The target was a DUF5069 domain-containing protein from a Vulcanimicrobiota bacterium.

Target sequence: MNWPAVMDALDLTKRPPRSPRELLPGLQLFMAARTVDKLRATLPGGNIGDYQITGFSSSLLNALGVAEGVLRKVIAEAASEEEVARWIREHTDPERYHEINAKLEGRTVGERLNDPEFLRRYPSARNLPPETSRLDHLVVDDAESFREGSI

Starting minibinder: MRPLTPEQQERRERLIRIYPFTERRRAERAARAAAGERRPSGRDDDEDEDFGLTKAELLAELASL

The two are predicted to dock like this:
């Protein structure tokens, strides 16, 4: 009798996903580790909490040509993150990763400060330098979400 | 024009496989915007960005092989 897949589900009501800048092993691609964490939270026994597989995760998957459901199944069946990273490299175009990373990193808080809906969704944005990358802004927002004593 | 190496041929096949998915998602994103649909509010609820290759970029990449 074979054991079930070994990639464990995550509970993102208790800890945030990894930073957008954190990389999967051997995969030079921003947002990939964060997206994998969010997808693990959708597995049986997981809890994605307030996070969503939208925004930059959706932008990444579109640029890679990878369907969310396909990647979720790969994650559920993988024995390790190394297997997930290898699958991604084999099914996407690594020559594009530098350009994808630059596009993600080049989105700034300042670009969105004149959008009242953005400021309602991300009240912390007012406190950041306008040149701050949205990748770093997500980490600030994570910290606000898990701070004890926040209402 | 010289024959592609095995690596170049594999990249060509990947680009050709990937682009229809990018184009379909681009069309879906445009349809949602035209309908005025909004995603639910939550964490990482940033606006989707279209980072996929344009058709012109795809053709340039294929020509560069």
């Amino acid at each position: 009798m074979n054991w079930p897949a070994v990639m464990d589900a995550l509970d993102l009501t208790k800890r945030p996903p990894r930073s957008p800048r954190e990389l999967l092993p051997g995969l030079q691609l921003f947002m990939a580790a964060r997206t994998v964490d969010k997808l693990r939270a959708t597995l049986p026994g997981g809890n994605i909490g307030d996070y969503q597989i939208t925004g930059f995760s959706s932008s990444l998957l579109n640029a890679l040509g990878v369907a969310e459901g396909v990647l979720r199944k790969v994650i559920a069946e993988a024995a390790s993150e190394e297997e997930v990273a290898r699958w991604i490299r084999e099914h996407t175009d690594p020559e594009r990763y530098h350009e994808i990373n630059a596009k993600l990193e080049g989105r700034t808080v300042g670009e969105r400060l004149n959008d009242p809906e953005f400021l309602r969704r991300y009240p912390s944005a007012r406190n950041l330098p306008p040149e701050t990358s949205r990748l770093d802004h997500l980490v600030v927002d994570d910290a606000e979400s898990f701070r004890e004593g926040s209402i | 024009m010289r024959p592609l190496t095995p690596e170049q041929q594999e990249r060509r096949e990947r680009l050709i496989r990937i682009y229809p998915f990018t184009e379909r998602r681009r069309a879906e994103r445009a349809a949602r915007a035209a309908a005025g649909e909004r995603r639910p509010s939550g964490r990482d609820d940033d606006e989707d960005e279209d980072f996929g290759l344009t058709k012109a970029e795809l053709l340039a990449e294929l020509a560069s092989l």

All structures and outcomes here are a model's predictions about the interface, not laboratory measurements.

## Step 1: R11K, R14E, G52L

Relative to the starting design, R11K, R14E and G52L made a far poorer predicted binder. In the binder's first helix, Arg11 had formed salt bridges with target Asp93 and Glu95, and Arg14 had hydrogen-bonded to the backbone of target Thr92. Loop residue Gly52 only grazed the target. The variant could not be placed reliably, so its contacts were unknown.

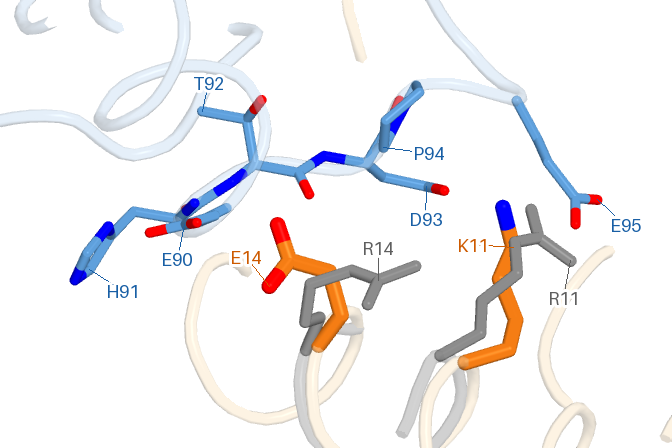
R14E and R11K overlaid on the earlier pose near target Thr92, Asp93 and Glu95, with old side chains gray, new ones orange and target residues blue. In every panel, a dashed line is a polar contact in that particular model; the text goes by what most predictions agree on, which may be fewer bonds.

## Step 2: D46Q, E49A, G52L

Once D46Q, E49A and G52L were introduced into the binder's loop, the predicted interaction weakened sharply. Asp46 had paired with target Arg112 and Arg134, while Glu49 had rested against target Arg107. Removing acids from this basic patch may have hurt, as might enlarging Gly52, but no dependable complex emerged to distinguish these explanations.

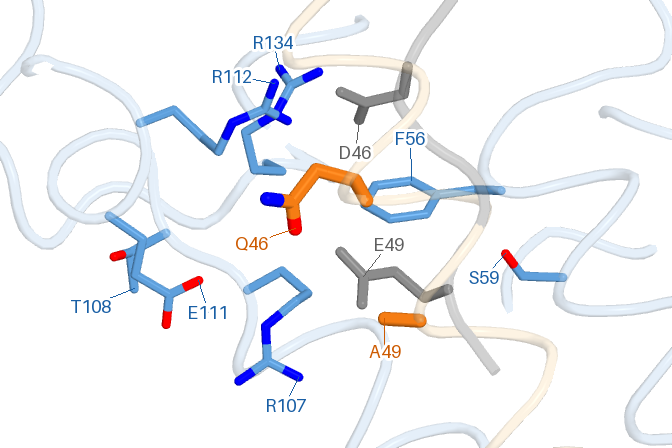
D46Q and E49A overlaid on the earlier pose near target Arg107, Arg112 and Arg134.

## Step 3: D46S, D50Y

With D46S and D50Y on the binder, predicted binding was far down, and the starting design remained the running best. Serine lacked the charge behind Asp46's salt bridges, and tyrosine added bulk where binder Asp50 had just brushed target Asn62. The pose was too uncertain to implicate either.

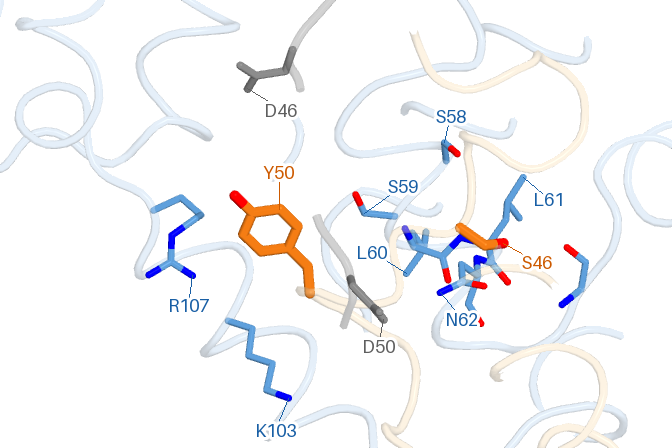
D46S and D50Y overlaid on the earlier pose near target Ser59, Asn62 and Arg107.

## Step 4: E49T

Introducing E49T gave tighter predicted binding, and the swap was carried forward. Threonine kept the loop's backbone hydrogen bond to target Ser59 but gave up the contact with target Arg107. Elsewhere, binder Arg17 gained a hydrogen bond to the backbone of target His91, and binder Asp48 lost one to target Ser58. These small shifts did not clearly explain the gain.

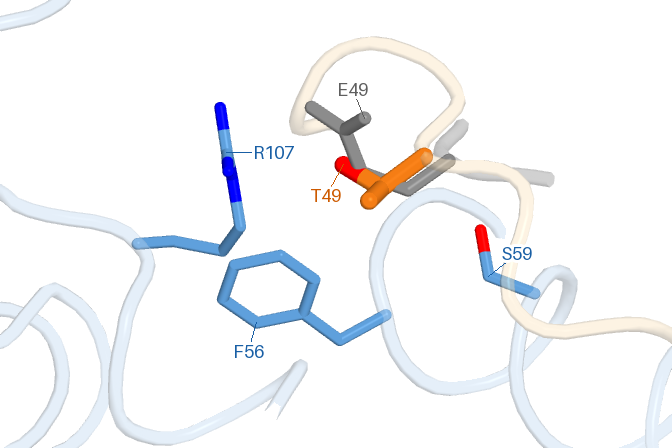
E49T beside target Phe56, Ser59 and Arg107.

## Step 5: R25K, D46M, T49E

For R25K, D46M and T49E, predicted binding improved over the running best, and all were kept, undoing the previous swap. Binder Met46 traded aspartate's salt bridges for packing against target Glu117, Phe118, Arg121 and Tyr122, whose rings and long side chains plausibly suited a flexible, nonpolar partner. The restored Glu49 paired with target Arg134 and touched Phe56 and Arg107. In the first helix, Lys25 still leaned on target Asn62, without arginine's hydrogen bond. No swap could take sole credit.

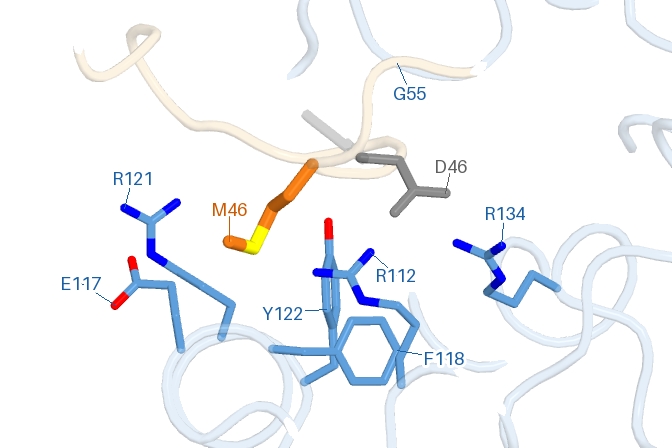
D46M among target Glu117, Phe118, Arg121 and Tyr122.

## Step 6: G52F

G52F in the binder, compared with the running best, produced much looser predicted binding. Glycine had sat lightly by target Ala63 and Arg96, whereas phenylalanine pressed against target Asn62. Binder Thr22 lost its hydrogen bond to the Asn62 backbone, and binder Glu49 left target Phe56, though it gained a salt bridge with Arg107. The loop probably needed glycine's small size or flexibility, consistent with the earlier G52L variants.

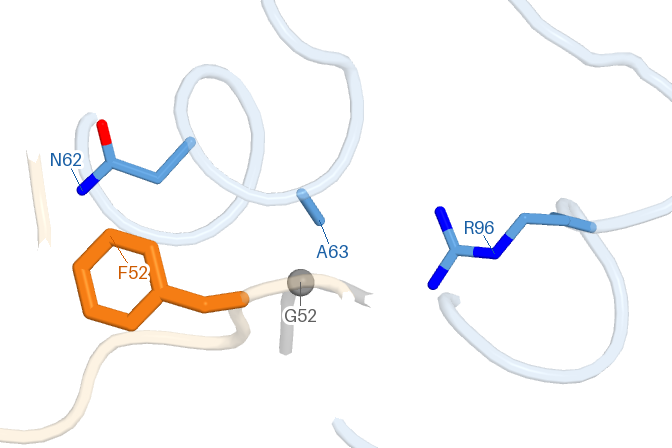
G52F beside target Asn62, Ala63 and Arg96.

## Step 7: R17H

Relative to the running best, R17H made a roughly equivalent predicted binder and was not kept. Histidine had no lasting target contact in place of Arg17's hydrogen bond to the target His91 backbone, suggesting that this bond contributed little.

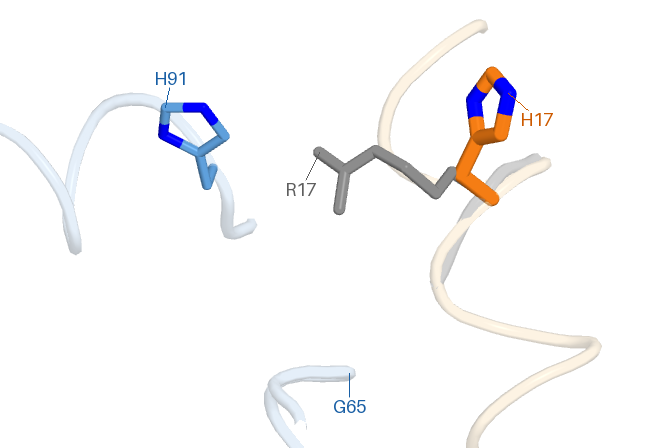
R17H near target Gly65 and His91.

## Step 8: F21T, T22H, K25A

Once F21T, T22H and K25A entered the first helix, the predicted interaction weakened greatly. Binder Phe21 had covered target Gly65, Val66 and Ala67, while Thr22 and Lys25 had engaged target Asn62. Threonine and alanine offered less packing surface, and histidine may have been too bulky, but the model found no convincing placement.

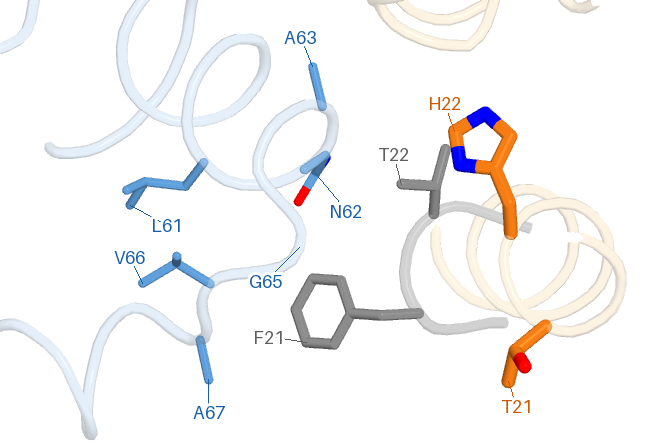
F21T and T22H overlaid on the earlier pose near target Asn62, Gly65, Val66 and Ala67.

## Step 9: R11I, D44E

With R11I and D44E on the binder, predicted binding fell far below the running best. Isoleucine could not reproduce Arg11's salt bridges. Glutamate kept the charge with which loop residue Asp44 had engaged target Arg34 and Lys38, but lengthened the side chain. With the pose unresolved, their effects could not be separated.

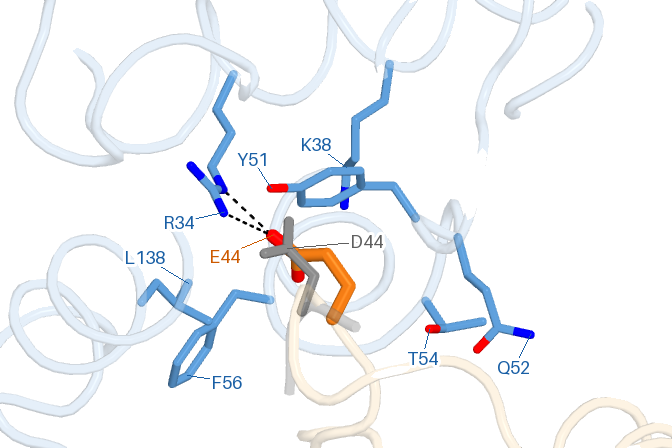
D44E near target Arg34, Lys38 and Tyr51.

## Step 10: E47A, E49K, F51H

Introducing E47A, E49K and F51H into the loop gave much looser predicted binding. Binder Glu47 had made only glancing contacts, but Glu49 had paired with target Arg134, and Phe51 had nestled against target Phe56, Ser59, Lys103 and Leu104. Charge repulsion at Lys49 and the more polar ring of His51 were plausible causes, though no trustworthy pose supported either.

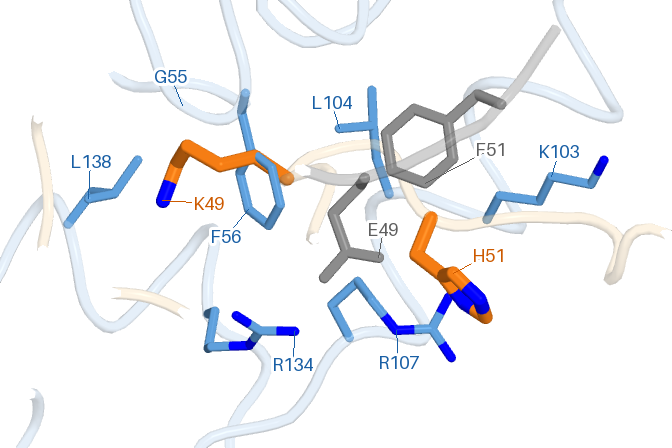
F51H and E49K overlaid on the earlier pose near target Phe56, Leu104, Arg107 and Arg134.

## Step 11: R11Q

For R11Q, predicted binding deteriorated severely versus the running best. This swap alone left the model unable to settle on a complex. Neutral glutamine could not form salt bridges with target Asp93 and Glu95, so binder Arg11 appeared to be an anchor. Lysine, tried only alongside other swaps, remained an unproven substitute.

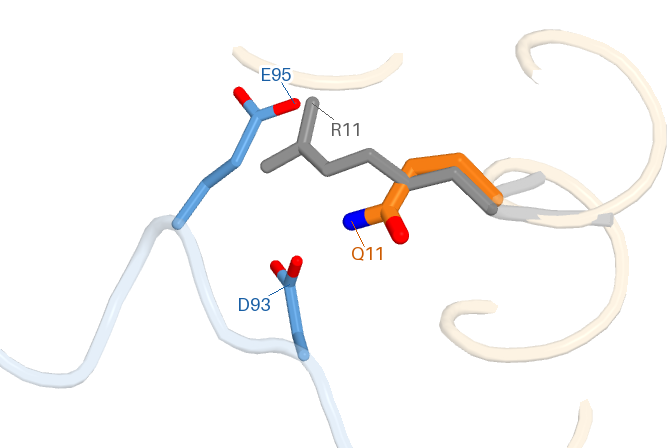
R11Q overlaid on the earlier pose beside target Asp93 and Glu95.

## Step 12: D44K

D44K in the binder, compared with the running best, produced looser predicted binding. The salt bridges to target Arg34 and Lys38 disappeared, as did packing against target Tyr51 and Leu138, and lysine merely skimmed the surface. Nearby binder Arg43 and Met46 also lost packing. The basic target pair probably disfavored another positive charge.

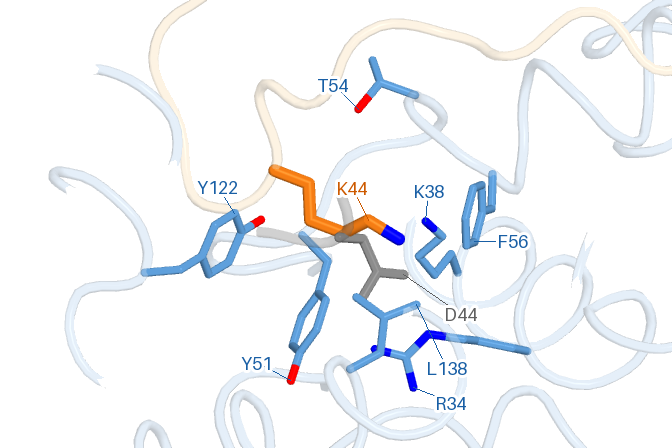
D44K near target Arg34, Lys38, Tyr51 and Leu138.

## Step 13: E57S

Relative to the running best, E57S made a far poorer predicted binder. In the second helix, Glu57 had sat near the like-charged target Glu99, and serine made no persistent contact. Removing that repulsion might have been expected to help, so the local contacts did not explain the result. Farther away, binder Leu15, Ile18 and Thr22 lost contacts with target Asp93, Gly65 and Asn62, respectively.

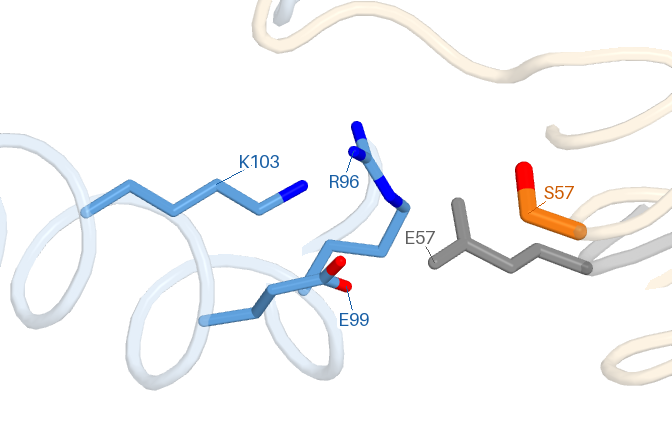
E57S near target Arg96, Glu99 and Lys103.

## Step 14: R14V, F21Q, R39V

Once R14V, F21Q and R39V were introduced, the predicted interaction became far weaker, with no credible pose. Valine could not supply binder Arg14's hydrogen bond to the target Thr92 backbone, and glutamine removed the ring covering target Gly65 to Ala67. These helix swaps seemed likelier causes than the change at loop residue Arg39, which had hardly met the target.

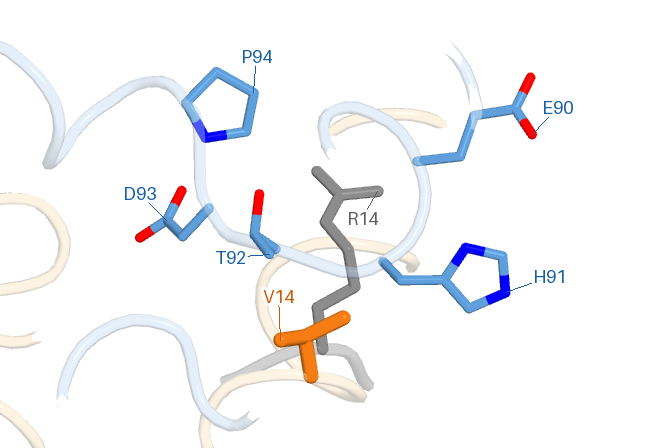
R14V overlaid on the earlier pose near target His91, Thr92 and Asp93.

## Step 15: R43E

With R43E on the binder, predicted binding was down versus the running best. This loop arginine had formed a salt bridge with target Asp141, backbone hydrogen bonds with Asp50 and Gln52, and packing contacts with Asp50, Tyr51 and Ser145. Glutamate retained only the Tyr51 contact, probably because its charge suited this acidic neighborhood poorly.

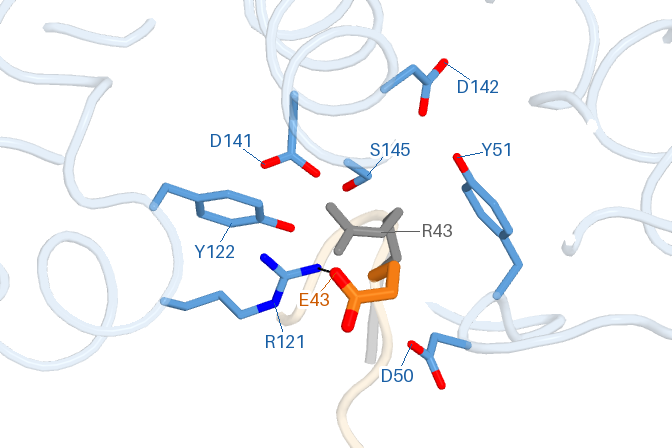
R43E near target Asp50, Tyr51, Asp141 and Ser145.

## Step 16: R39P, D45G

Introducing R39P and D45G into the loop gave tighter predicted binding, and this became the running best. Pro39 made no regular target contact, and Gly45 gave up aspartate's salt bridge to target Arg134 and backbone hydrogen bond to Tyr122. However, binder Arg38 now paired with target Glu117, Pro40 settled against target Thr54, and Ser41 moved its backbone hydrogen bond from target Gln52 to Arg121. Rigid proline and flexible glycine may together have reshaped the loop for a better fit.

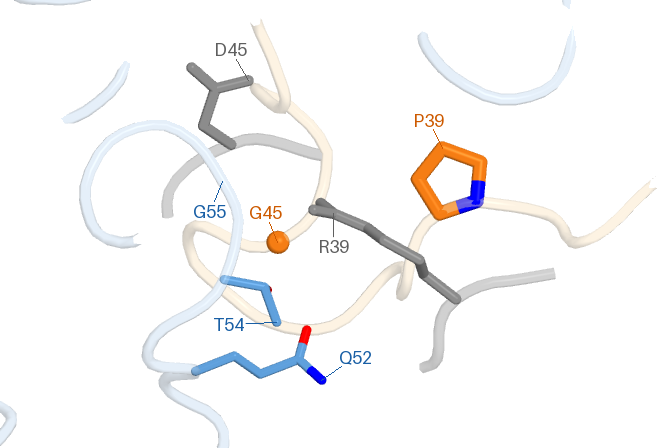
D45G and R39P near target Gln52, Thr54 and Gly55, with the old binder overlaid on the new pose.

## Step 17: L15E, M46Q, E47Q

For L15E, M46Q and E47Q, predicted binding deteriorated steeply versus the running best. L15E put an acid in the first helix where leucine had touched target Asp93. M46Q made the contact with target Phe118 and Tyr122 more polar, and E47Q neutralized a residue that by then paired with target Arg112 and Arg134. Any could have hurt, and the variant's placement was unreliable.

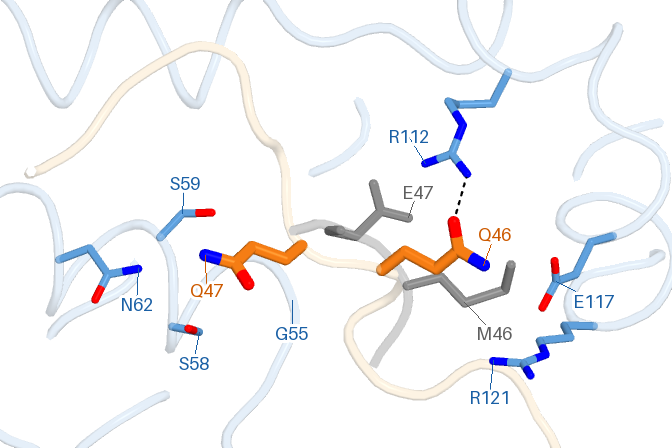
E47Q and M46Q near target Gly55, Arg112, Glu117 and Arg121.

## Step 18: D44S, D48E

D44S and D48E in the binder, compared with the running best, produced much looser predicted binding. Ser44 exchanged the salt bridges to target Arg34 and Lys38 for a backbone hydrogen bond to Tyr122. Glu48 hydrogen-bonded to target Ser58 and Asn62, where aspartate had made little contact, while binder Ile18 and Thr22 lost interactions. The new bonds apparently did not offset these losses.

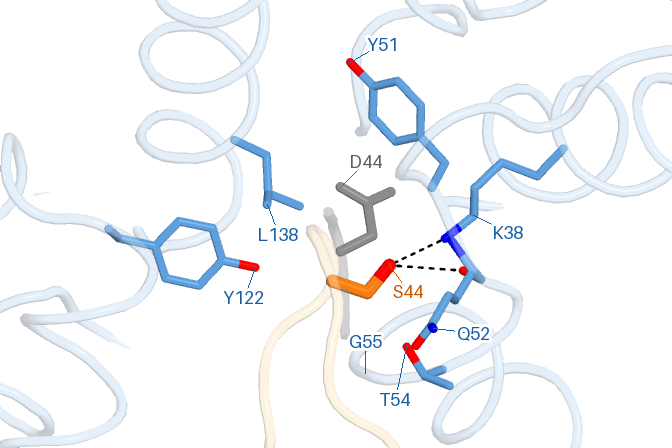
D44S near target Lys38, Tyr51 and Tyr122.

## Step 19: M1Q

Relative to the running best, M1Q made an essentially equivalent predicted binder and was not kept. Neither residue at the binder's N-terminus held on to the target, and contacts lost at binder Arg43, Met46 and Glu47 made no evident difference.

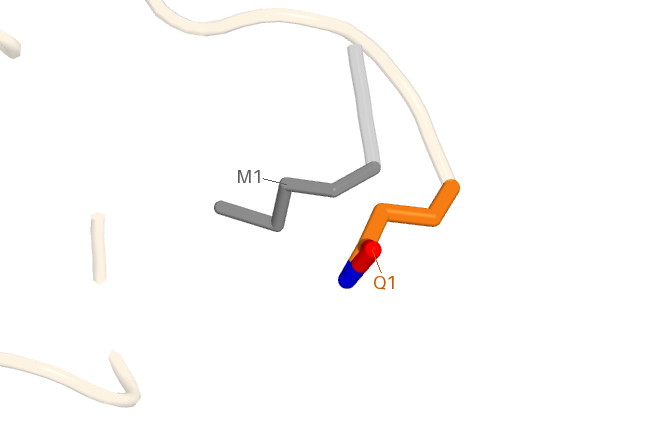
M1Q, with no target residue close enough to be drawn.

## What the predictions favored

The best design came from step 16. It differed from the start by R25K, R39P, D45G and D46M, and was predicted to bind far better, with a confidently modelled interface.

Final sequence: MRPLTPEQQERRERLIRIYPFTERKRAERAARAAAGERPPSGRDGMEDEDFGLTKAELLAELASL

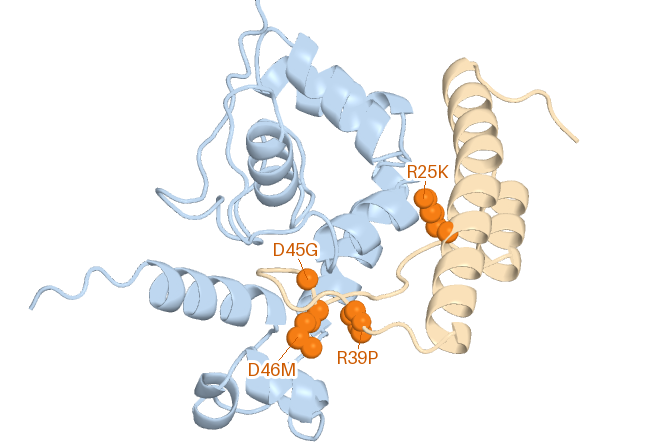
The final complex, with the target pale blue, the binder pale orange and the changed side chains as orange spheres.

In the binder's first helix, the predictions favored Arg11 facing target Asp93 and Glu95. They also supported Arg14 at the target Thr92 backbone, nonpolar Ile18 and Phe21 around target Gly65, and Thr22 hydrogen-bonding to target Asn62, although none of these was tested alone.

In the loop, they favored a base at 43 near target Asp50 and Asp141, and an acid at 44 for target Arg34 and Lys38. Evidence from combined swaps pointed to methionine at 46 against target Phe118 and Tyr122, an acid at 47 for target Arg112 and Arg134, phenylalanine at 51 against target Phe56 and Leu104, and Pro39 with Gly45. Position 49 accepted glutamate or threonine. In the second helix, Glu57, which ended up paired with target Arg96, was strongly preferred to serine.

The predictions argued against neutralizing binder Arg11, reversing the charge at 43 or 44, or putting bulk at 52, while binder positions 1 and 17 tolerated the swaps tried.